An arginine juts from a helix of the target, an HNH endonuclease domain-containing protein, with a valine beside it and a loop of mixed charged and greasy residues nearby. An 89-residue minibinder faces this site with its second and fourth helices. All structures and changes in binding described here are predictions, not measurements.

Target: MALLKQCSYRGCRKILRDNVKFCDYHQARFELEEKERYKEYQDRRLKDKEKKKQQQFYNSDSWKRVREAVVSDYLGIDIYEYYTTGRIVQGETVHHIIELKDNWSCRLDINNLIYLTERNHRKIHAIYDKSNKDKRIMQDKLFKIINKFQNDFII

Starting binder: MEEYKRLVRAVIAAHGTGEFDDKIADFYISVNNASKAGLAADKLLELAAYVGRAANDPSKPRELREVLAVHEPFTLTLAEWQRAREARQ

Modelled complex:
Amino acid sequence: MALLKQCSYRGCRKILRDNVKFCDYHQARFELEEKERYKEYQDRRLKDKEKKKQQQFYNSDSWKRVREAVVSDYLGIDIYEYYTTGRIVQGETVHHIIELKDNWSCRLDINNLIYLTERNHRKIHAIYDKSNKDKRIMQDKLFKIINKFQNDFII
Amino acid sequence: MEEYKRLVRAVIAAHGTGEFDDKIADFYISVNNASKAGLAADKLLELAAYVGRAANDPSKPRELREVLAVHEPFTLTLAEWQRAREARQ
């Protein structure tokens, strides 16, 4: 006589033979739920690793050297402000035109970097967030501004 | 020119080590400074071609090829420099 056991899945009343934990239906569901749970852990772990990787990068000597070169190239000013309003204002942050999350290989590319005020940095990120089309248009504008600055001020 | 090609080779050799980003920075900063100091456009185009051959070499690791291929803004900058030089003639 086989021992009888209830399916271990929450709310299930199906009676099973010994040595099985779930009925056939809830075994399949359990396996799917475990696969989904594992995928969630993998996604969270990947996101945390990406944040840590970017933090380590921004603290690196390689980044600091490239950042200093970019600030010097732009004479310490926000050239987006200069070409859009004519105002000369001191920049505060170096922006990756192609973002790190989209292309890690561009992280140290000086031609992918522009010096901005925090206000303009936030404005540009807000435009990036509106749509992929708006993002590409803004990126093209920023690359054109960089090229115009090089033509105007590199002797 | 041989110094800039040496810097490219240093990037290639440093791939997979903790020095990779330092060699990338050495190369990018050096080319940037040479461009500002007026290195001839034909030399910059020669260097861009040299870099492009390594970036398209299937025997190189993908990460390395991507870092070298990211010089597309560098290549566009050279092409824009060439067009600006031609427009001045």

Every mutation is in the binder. Each step is compared with the parent, the best design so far, which stays in place unless a step beats it.

What's the verdict on Ile24Ala+Ile29Val? Both sit in the second helix, Ile24 against target Leu108 and Ile29 against target Arg65 and Val66.

Result: Unfavourable, with much weaker predicted binding and no reliable pose. Trimming both side chains probably removes too much hydrophobic contact.

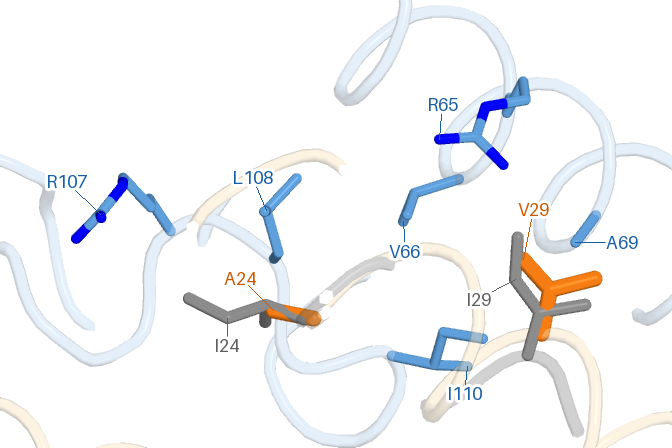
Ile24Ala and Ile29Val near target Arg65, Val66 and Leu108, with old side chains gray, new ones orange and target residues blue. The close-ups each come from a single predicted structure, whose polar contacts are dashed; some don't hold up in repeat predictions, and the text doesn't count them.

Would Tyr28Arg+Glu63Arg leave binding unaffected? Tyr28, in the second helix, rests on target Leu108 and Asp109; Glu63, in the fourth, grazes target Ser105.

Result: No, predicted binding drops sharply, and the docking becomes uncertain. Arginine may be a poor substitute for a ring covering leucine, though either mutation could be responsible.

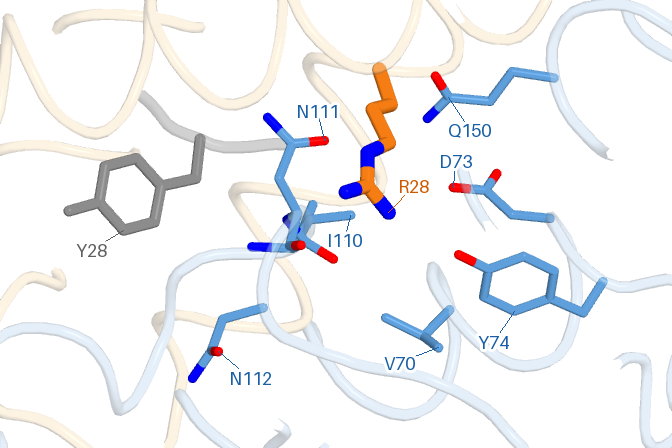
Tyr28Arg, laid onto the parent's pose, near target Asp73, Ile110 and Asn111.

Consider Ile29Val+Val70Ala. Ile29 meets target Arg65 and Val66, while Val70, in the fourth helix, meets target Ser105, Cys106 and Asp109. Does the pair raise, lower or preserve binding?

Result: It lowers predicted binding greatly, leaving no dependable pose. Smaller side chains on both helices plausibly loosen the fit.

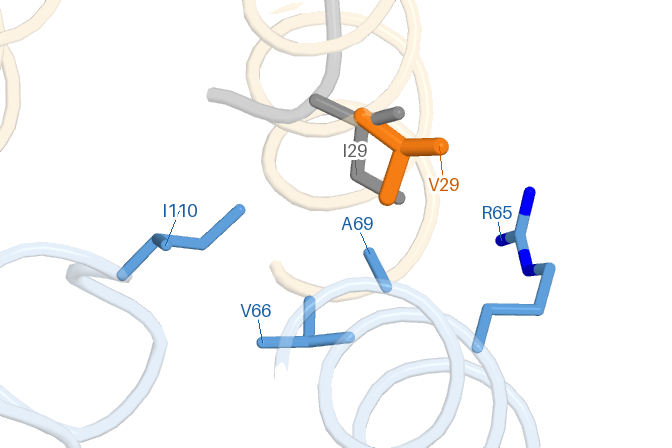
Ile29Val near target Arg65 and Val66.

What is the expected effect of Ile29Leu+Lys60Tyr? Ile29 lies against target Arg65 and Val66; Lys60, in a loop, has no lasting target contact.

Result: It is expected to enhance binding, and both mutations enter the parent. Leu29 keeps the same partners, Tyr60 finds none, and binder Val70 loses target Cys106. Leucine generally suits helices better than isoleucine, but its contribution is not isolated.

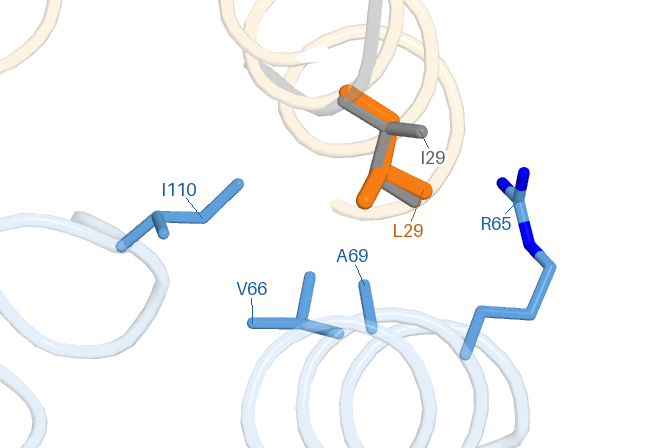
Ile29Leu beside target Arg65, Val66 and Ala69.

What's the verdict on Asp26Ala+Glu66Asp? Asp26, in the second helix, forms a salt bridge with target Arg65; Glu66, in the fourth, hydrogen-bonds to target Ser105.

Result: Strongly unfavourable for predicted binding, with no trustworthy pose. Alanine cannot pair with arginine, and the shorter acid may fall short of the serine.

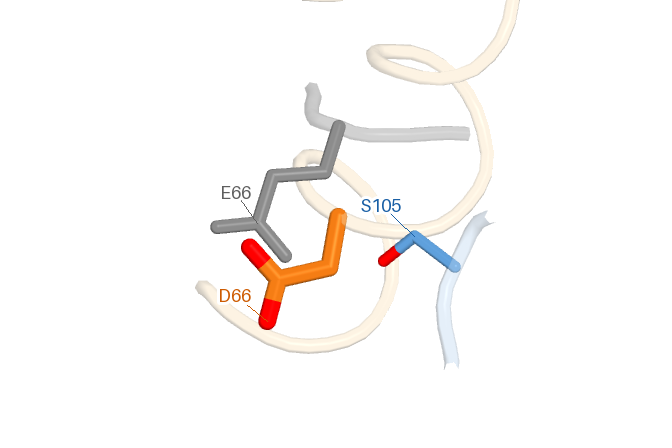
Glu66Asp, laid onto the parent's pose, near target Ser105.

Is it true that Tyr28Trp+Glu72Asp leaves binding unchanged? Tyr28 covers target Leu108 and Asp109; Glu72, in the fourth helix, has no regular partner.

Result: No, modelled binding falls steeply and the pose is unresolved. Tryptophan's double ring may be too bulky here, although aspartate could also weaken the helix.

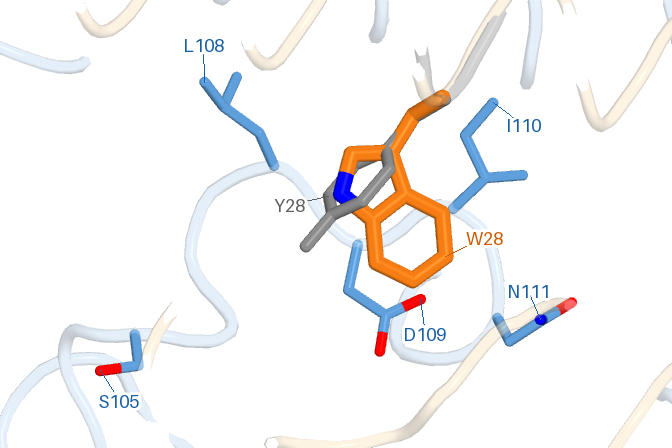
Tyr28Trp near target Leu108, Asp109 and Ile110.

Consider Asp26Glu+Lys36Ala, both in the second helix. Asp26 forms a salt bridge with target Arg65, and Lys36 with target Asp73. Does binding rise, fall or hold?

Result: It falls far in the prediction, and no clear pose emerges. Alanine forfeits one charge pairing, while the longer glutamate may misalign the other.

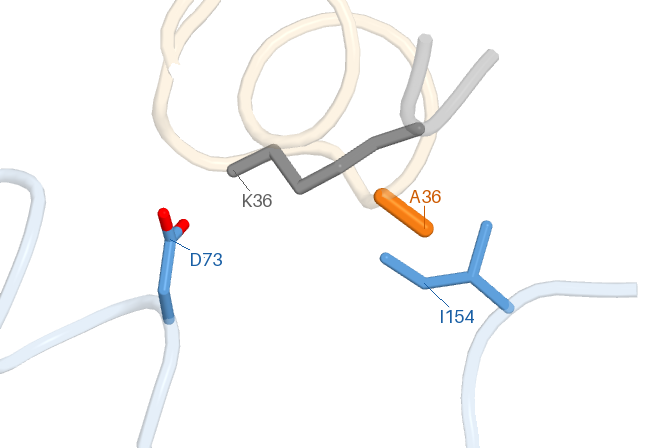
Lys36Ala, laid onto the parent's pose, near target Asp73 and Ile154.

What effect is expected from Phe20Trp+Asp21Glu, in the second helix? Phe20 brushes target Arg107; Asp21 forms a salt bridge with it and touches target Leu108.

Result: Much weaker binding is expected. Trp20 still only brushes the arginine. Glu21 keeps Asp21's partners and, like binder Asp22, gains hydrogen bonding to target Ser62 as the binder shifts. These added contacts do not explain the loss.

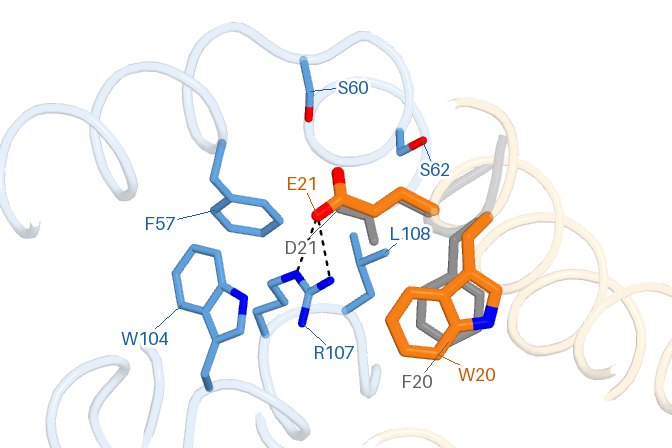
Phe20Trp and Asp21Glu near target Ser62, Arg107 and Leu108.

What's the verdict on Tyr28Trp+Leu29Phe? Tyr28 contacts target Leu108 and Asp109, and Leu29 contacts target Arg65 and Val66.

Result: Unfavourable, with far weaker computed binding and no convincing placement. Enlarging both neighbours probably crowds the centre of the interface.

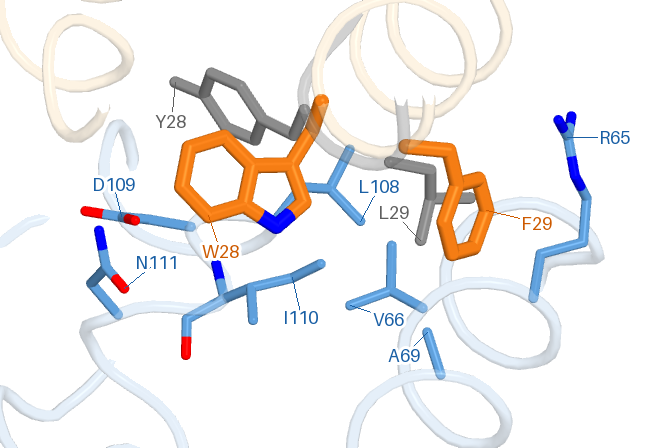
Tyr28Trp and Leu29Phe near target Arg65, Val66, Leu108 and Asp109.

Would binding be unaffected by Asp21Glu+Tyr28Arg? Asp21 pairs with target Arg107, Tyr28 touches target Asp109, and both lean on target Leu108.

Result: No, predicted binding drops heavily. In a shifted pose, Glu21 keeps its salt bridge and hydrogen-bonds to target Ser62, while Arg28 forms a salt bridge with target Asp109. Both lose target Leu108, suggesting that extra charge pairing cannot replace hydrophobic cover.

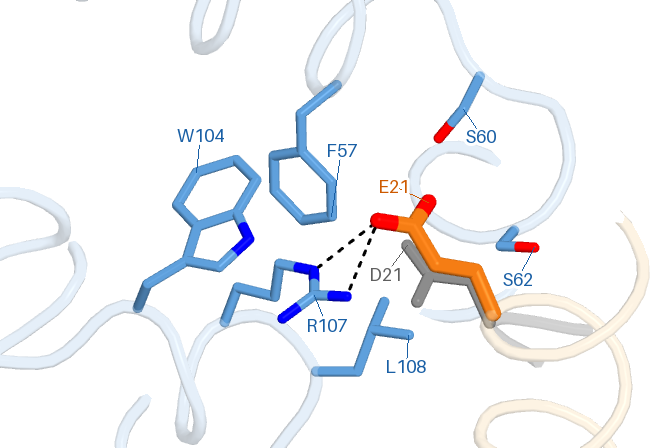
Asp21Glu near target Ser62, Arg107 and Leu108.

Consider Leu29Val+Val70Pro. Leu29 spans target Arg65 and Val66; Val70 now touches only target Asp109. Is binding raised, lowered or preserved?

Result: Greatly lowered, by prediction. Val29 loses target Arg65, and Pro70 has no stable contact. The binder moves, bringing its His71 to target Cys106 and Asp109 but breaking its Glu66 hydrogen bond to target Ser105. Proline may distort the fourth helix.

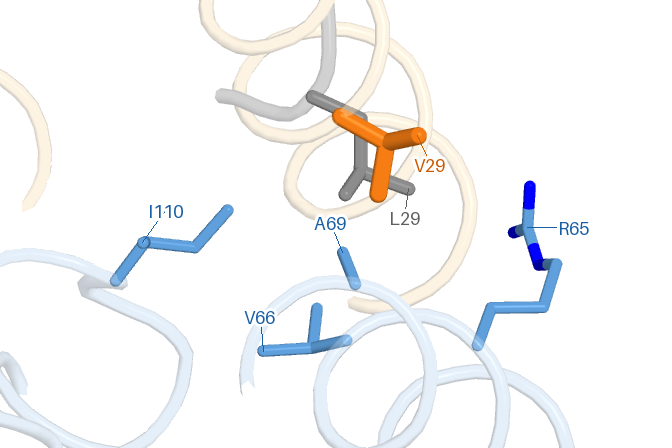
Leu29Val near target Arg65 and Val66.

What is the expected effect of Tyr28Phe+Val70Ala? Both residues touch target Asp109, and Tyr28 also reaches target Leu108.

Result: It is expected to diminish binding greatly. The pose shifts: Phe28 adds target Ile110, Ala70 trades target Asp109 for Ser105 and Cys106, and binder Glu66 loses its hydrogen bond. The missing hydroxyl or the reduced bulk could matter; the contacts do not settle which.

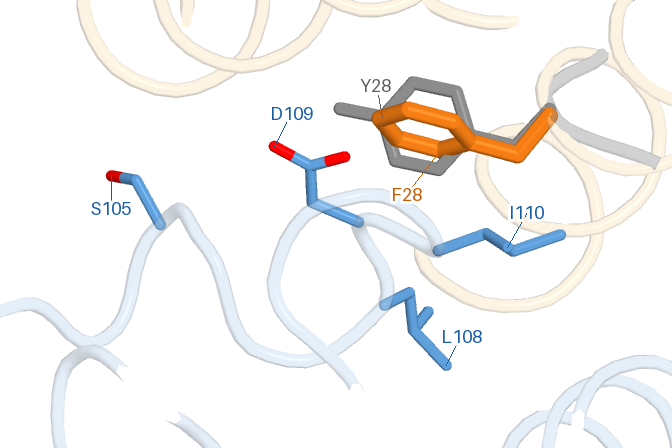
Tyr28Phe beside target Leu108, Asp109 and Ile110.

What's the verdict on Asp21Thr+Val67Asn? Asp21 engages target Arg107 and Leu108; Val67, in the fourth helix, sits against target Ser105.

Result: Very unfavourable for predicted binding, with the docking left in doubt. Threonine cannot make the salt bridge, and polar asparagine may pack less well than valine.

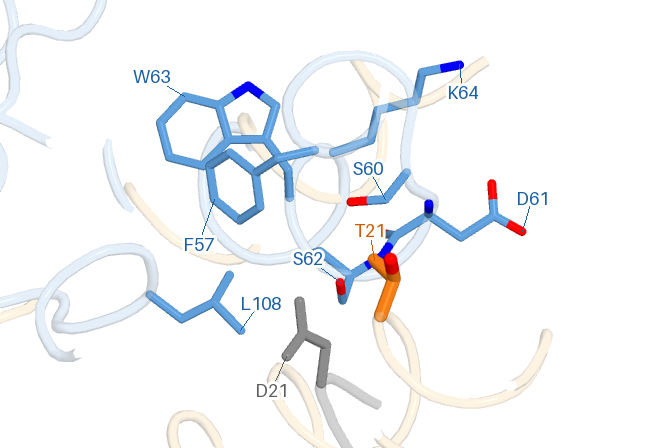
Asp21Thr, laid onto the parent's pose, near target Phe57, Ser62 and Leu108.

Is it true that Lys36Glu+Val67Ala makes no difference? Lys36 pairs with target Asp73, and Val67 touches target Ser105.

Result: No, computed binding is much weaker, without a credible pose. Glutamate likely repels the target's aspartate, while alanine offers less surface to the serine.

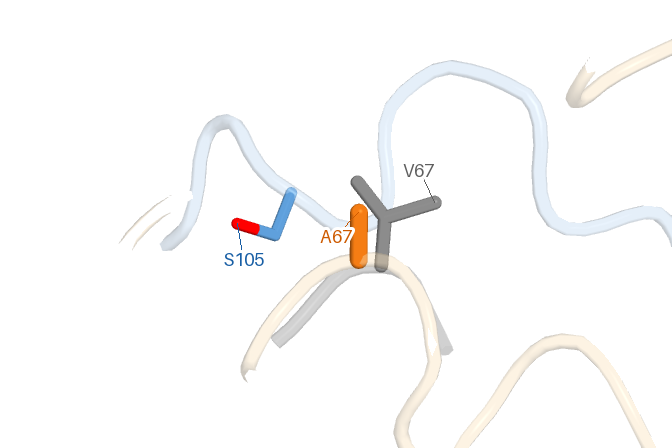
Val67Ala, laid onto the parent's pose, near target Ser105.

Consider Phe20Trp+Leu45Asp. Phe20 skims target Arg107; Leu45, in the third helix, has no consistent target contact. Does this raise, lower or preserve binding?

Result: It raises predicted binding, and both mutations are carried forward. Neither position changes its contacts, though binder Leu78 now meets target Arg136, so the cause is unclear. Trp20's presence here suggests that Asp21Glu was the liability in their earlier pairing.

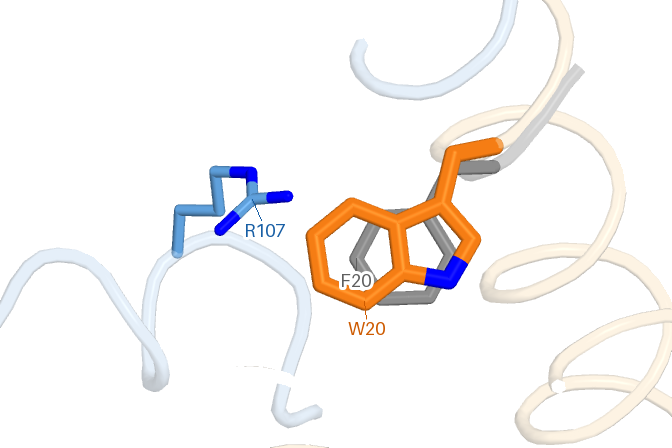
Phe20Trp beside target Arg107.

What effect is expected from Leu29Val+Ala69Gln? Leu29 rests on target Arg65 and Val66; Ala69, in the fourth helix, has no steady partner.

Result: Weaker binding is expected. Gln69 finds no partner either, and Val29 again loses target Arg65. Valine seems too short to cover both target residues.

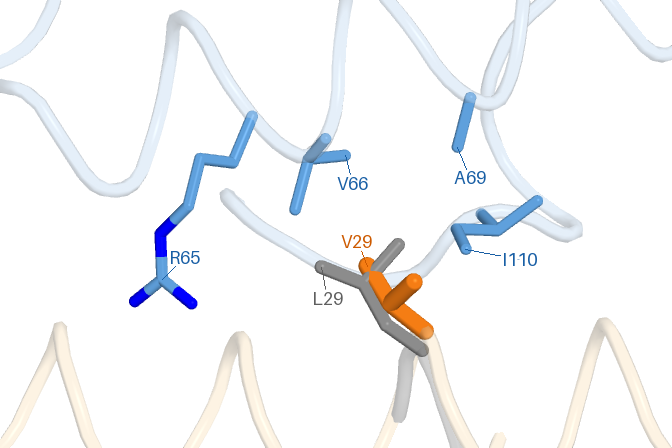
Leu29Val near target Arg65, Val66 and Ala69.

What's the verdict on Leu29Tyr+Lys36Thr? Leu29 meets target Arg65 and Val66, and Lys36 lies against target Asp73.

Result: Unfavourable, with far weaker modelled binding and no settled pose. Tyrosine may overfill the space, while threonine lacks lysine's reach and charge.

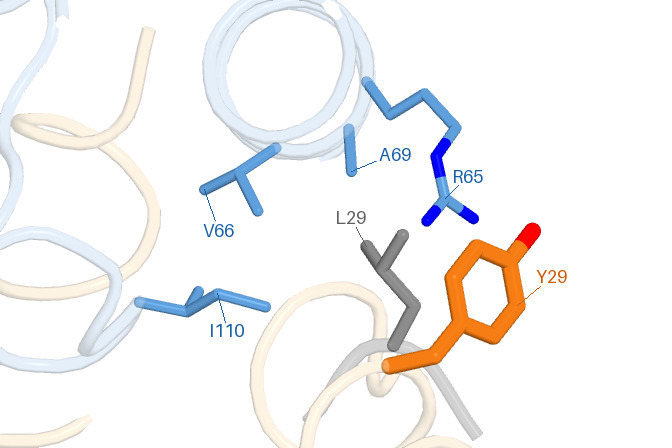
Leu29Tyr, laid onto the parent's pose, near target Arg65 and Val66.

Would Ala69Ser+Pro73Arg, both in the fourth helix, leave binding unaffected? Ala69 makes no lasting contact, and Pro73 touches target Asn111.

Result: No, predicted binding rises greatly, and both mutations are kept. Neither new residue holds a target contact, but the binder repositions: its Tyr28 gains target Ile110, and its Val70 regains target Ser105 and Cys106. Binder Glu66 loses its hydrogen bond, and binder Leu78 leaves target Arg136 and Gln139. Removing proline may let the helix seat better, though the two mutations are not separated.

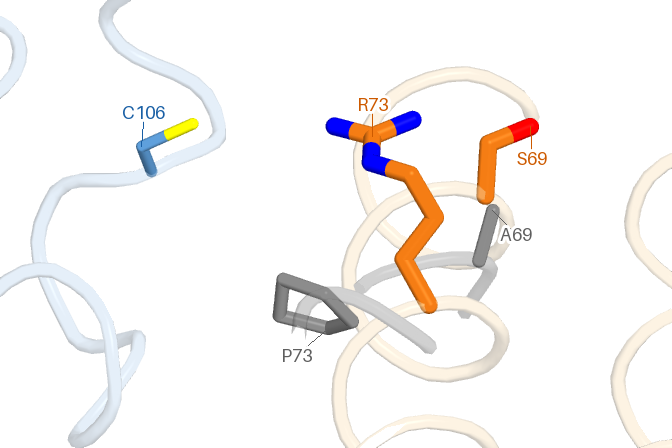
Ala69Ser and Pro73Arg near target Cys106, with the old binder laid onto the new pose.

The best design overall carries Phe20Trp+Ile29Leu+Leu45Asp+Lys60Tyr+Ala69Ser+Pro73Arg. Its modelled interface is confident, and its predicted binding far exceeds that of the start.

Final binder: MEEYKRLVRAVIAAHGTGEWDDKIADFYLSVNNASKAGLAADKLDELAAYVGRAANDPSYPRELREVLSVHERFTLTLAEWQRAREARQ

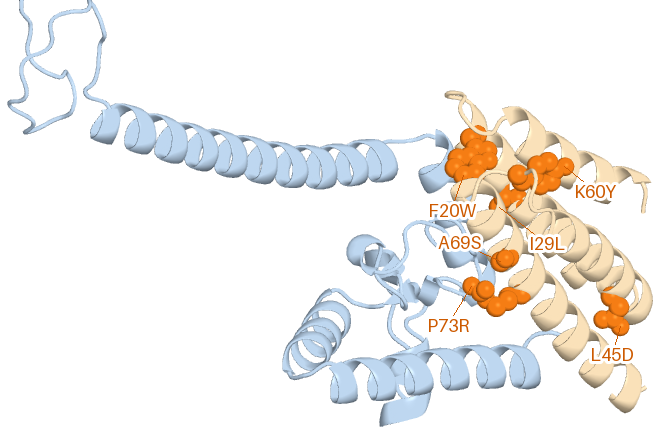
The whole final complex, with the target pale blue, the binder pale orange and side chains that differ from the start as orange spheres.

The predictions favour a second helix with a closely fitted hydrophobic centre: Ile24 on target Leu108, Tyr28 across target Leu108, Asp109 and Ile110, and Leu29 on target Arg65 and Val66. Complementary charges flank it, with binder Asp21, Asp26 and Lys36 facing target Arg107, Arg65 and Asp73 respectively. Binder Asp22 and Asn32 add hydrogen bonds to target Ser62 and Asp73.

On the fourth helix, they favour compact valines at 67 and 70 against the target loop around Ser105. Binder Phe74, Trp81 and Arg85 extend the interface over target Asn111, Ile146, Gln150 and Ile154, although those binder positions are untested.

Because mutations come in pairs, individual blame remains an inference. Still, the predictions argue against valine or aromatic rings at binder position 29, replacing Tyr28, lengthening the acids at 21 and 26, removing or reversing the flanking charges, and putting proline in the fourth helix. They favour keeping the central contacts intact while exploring positions around them.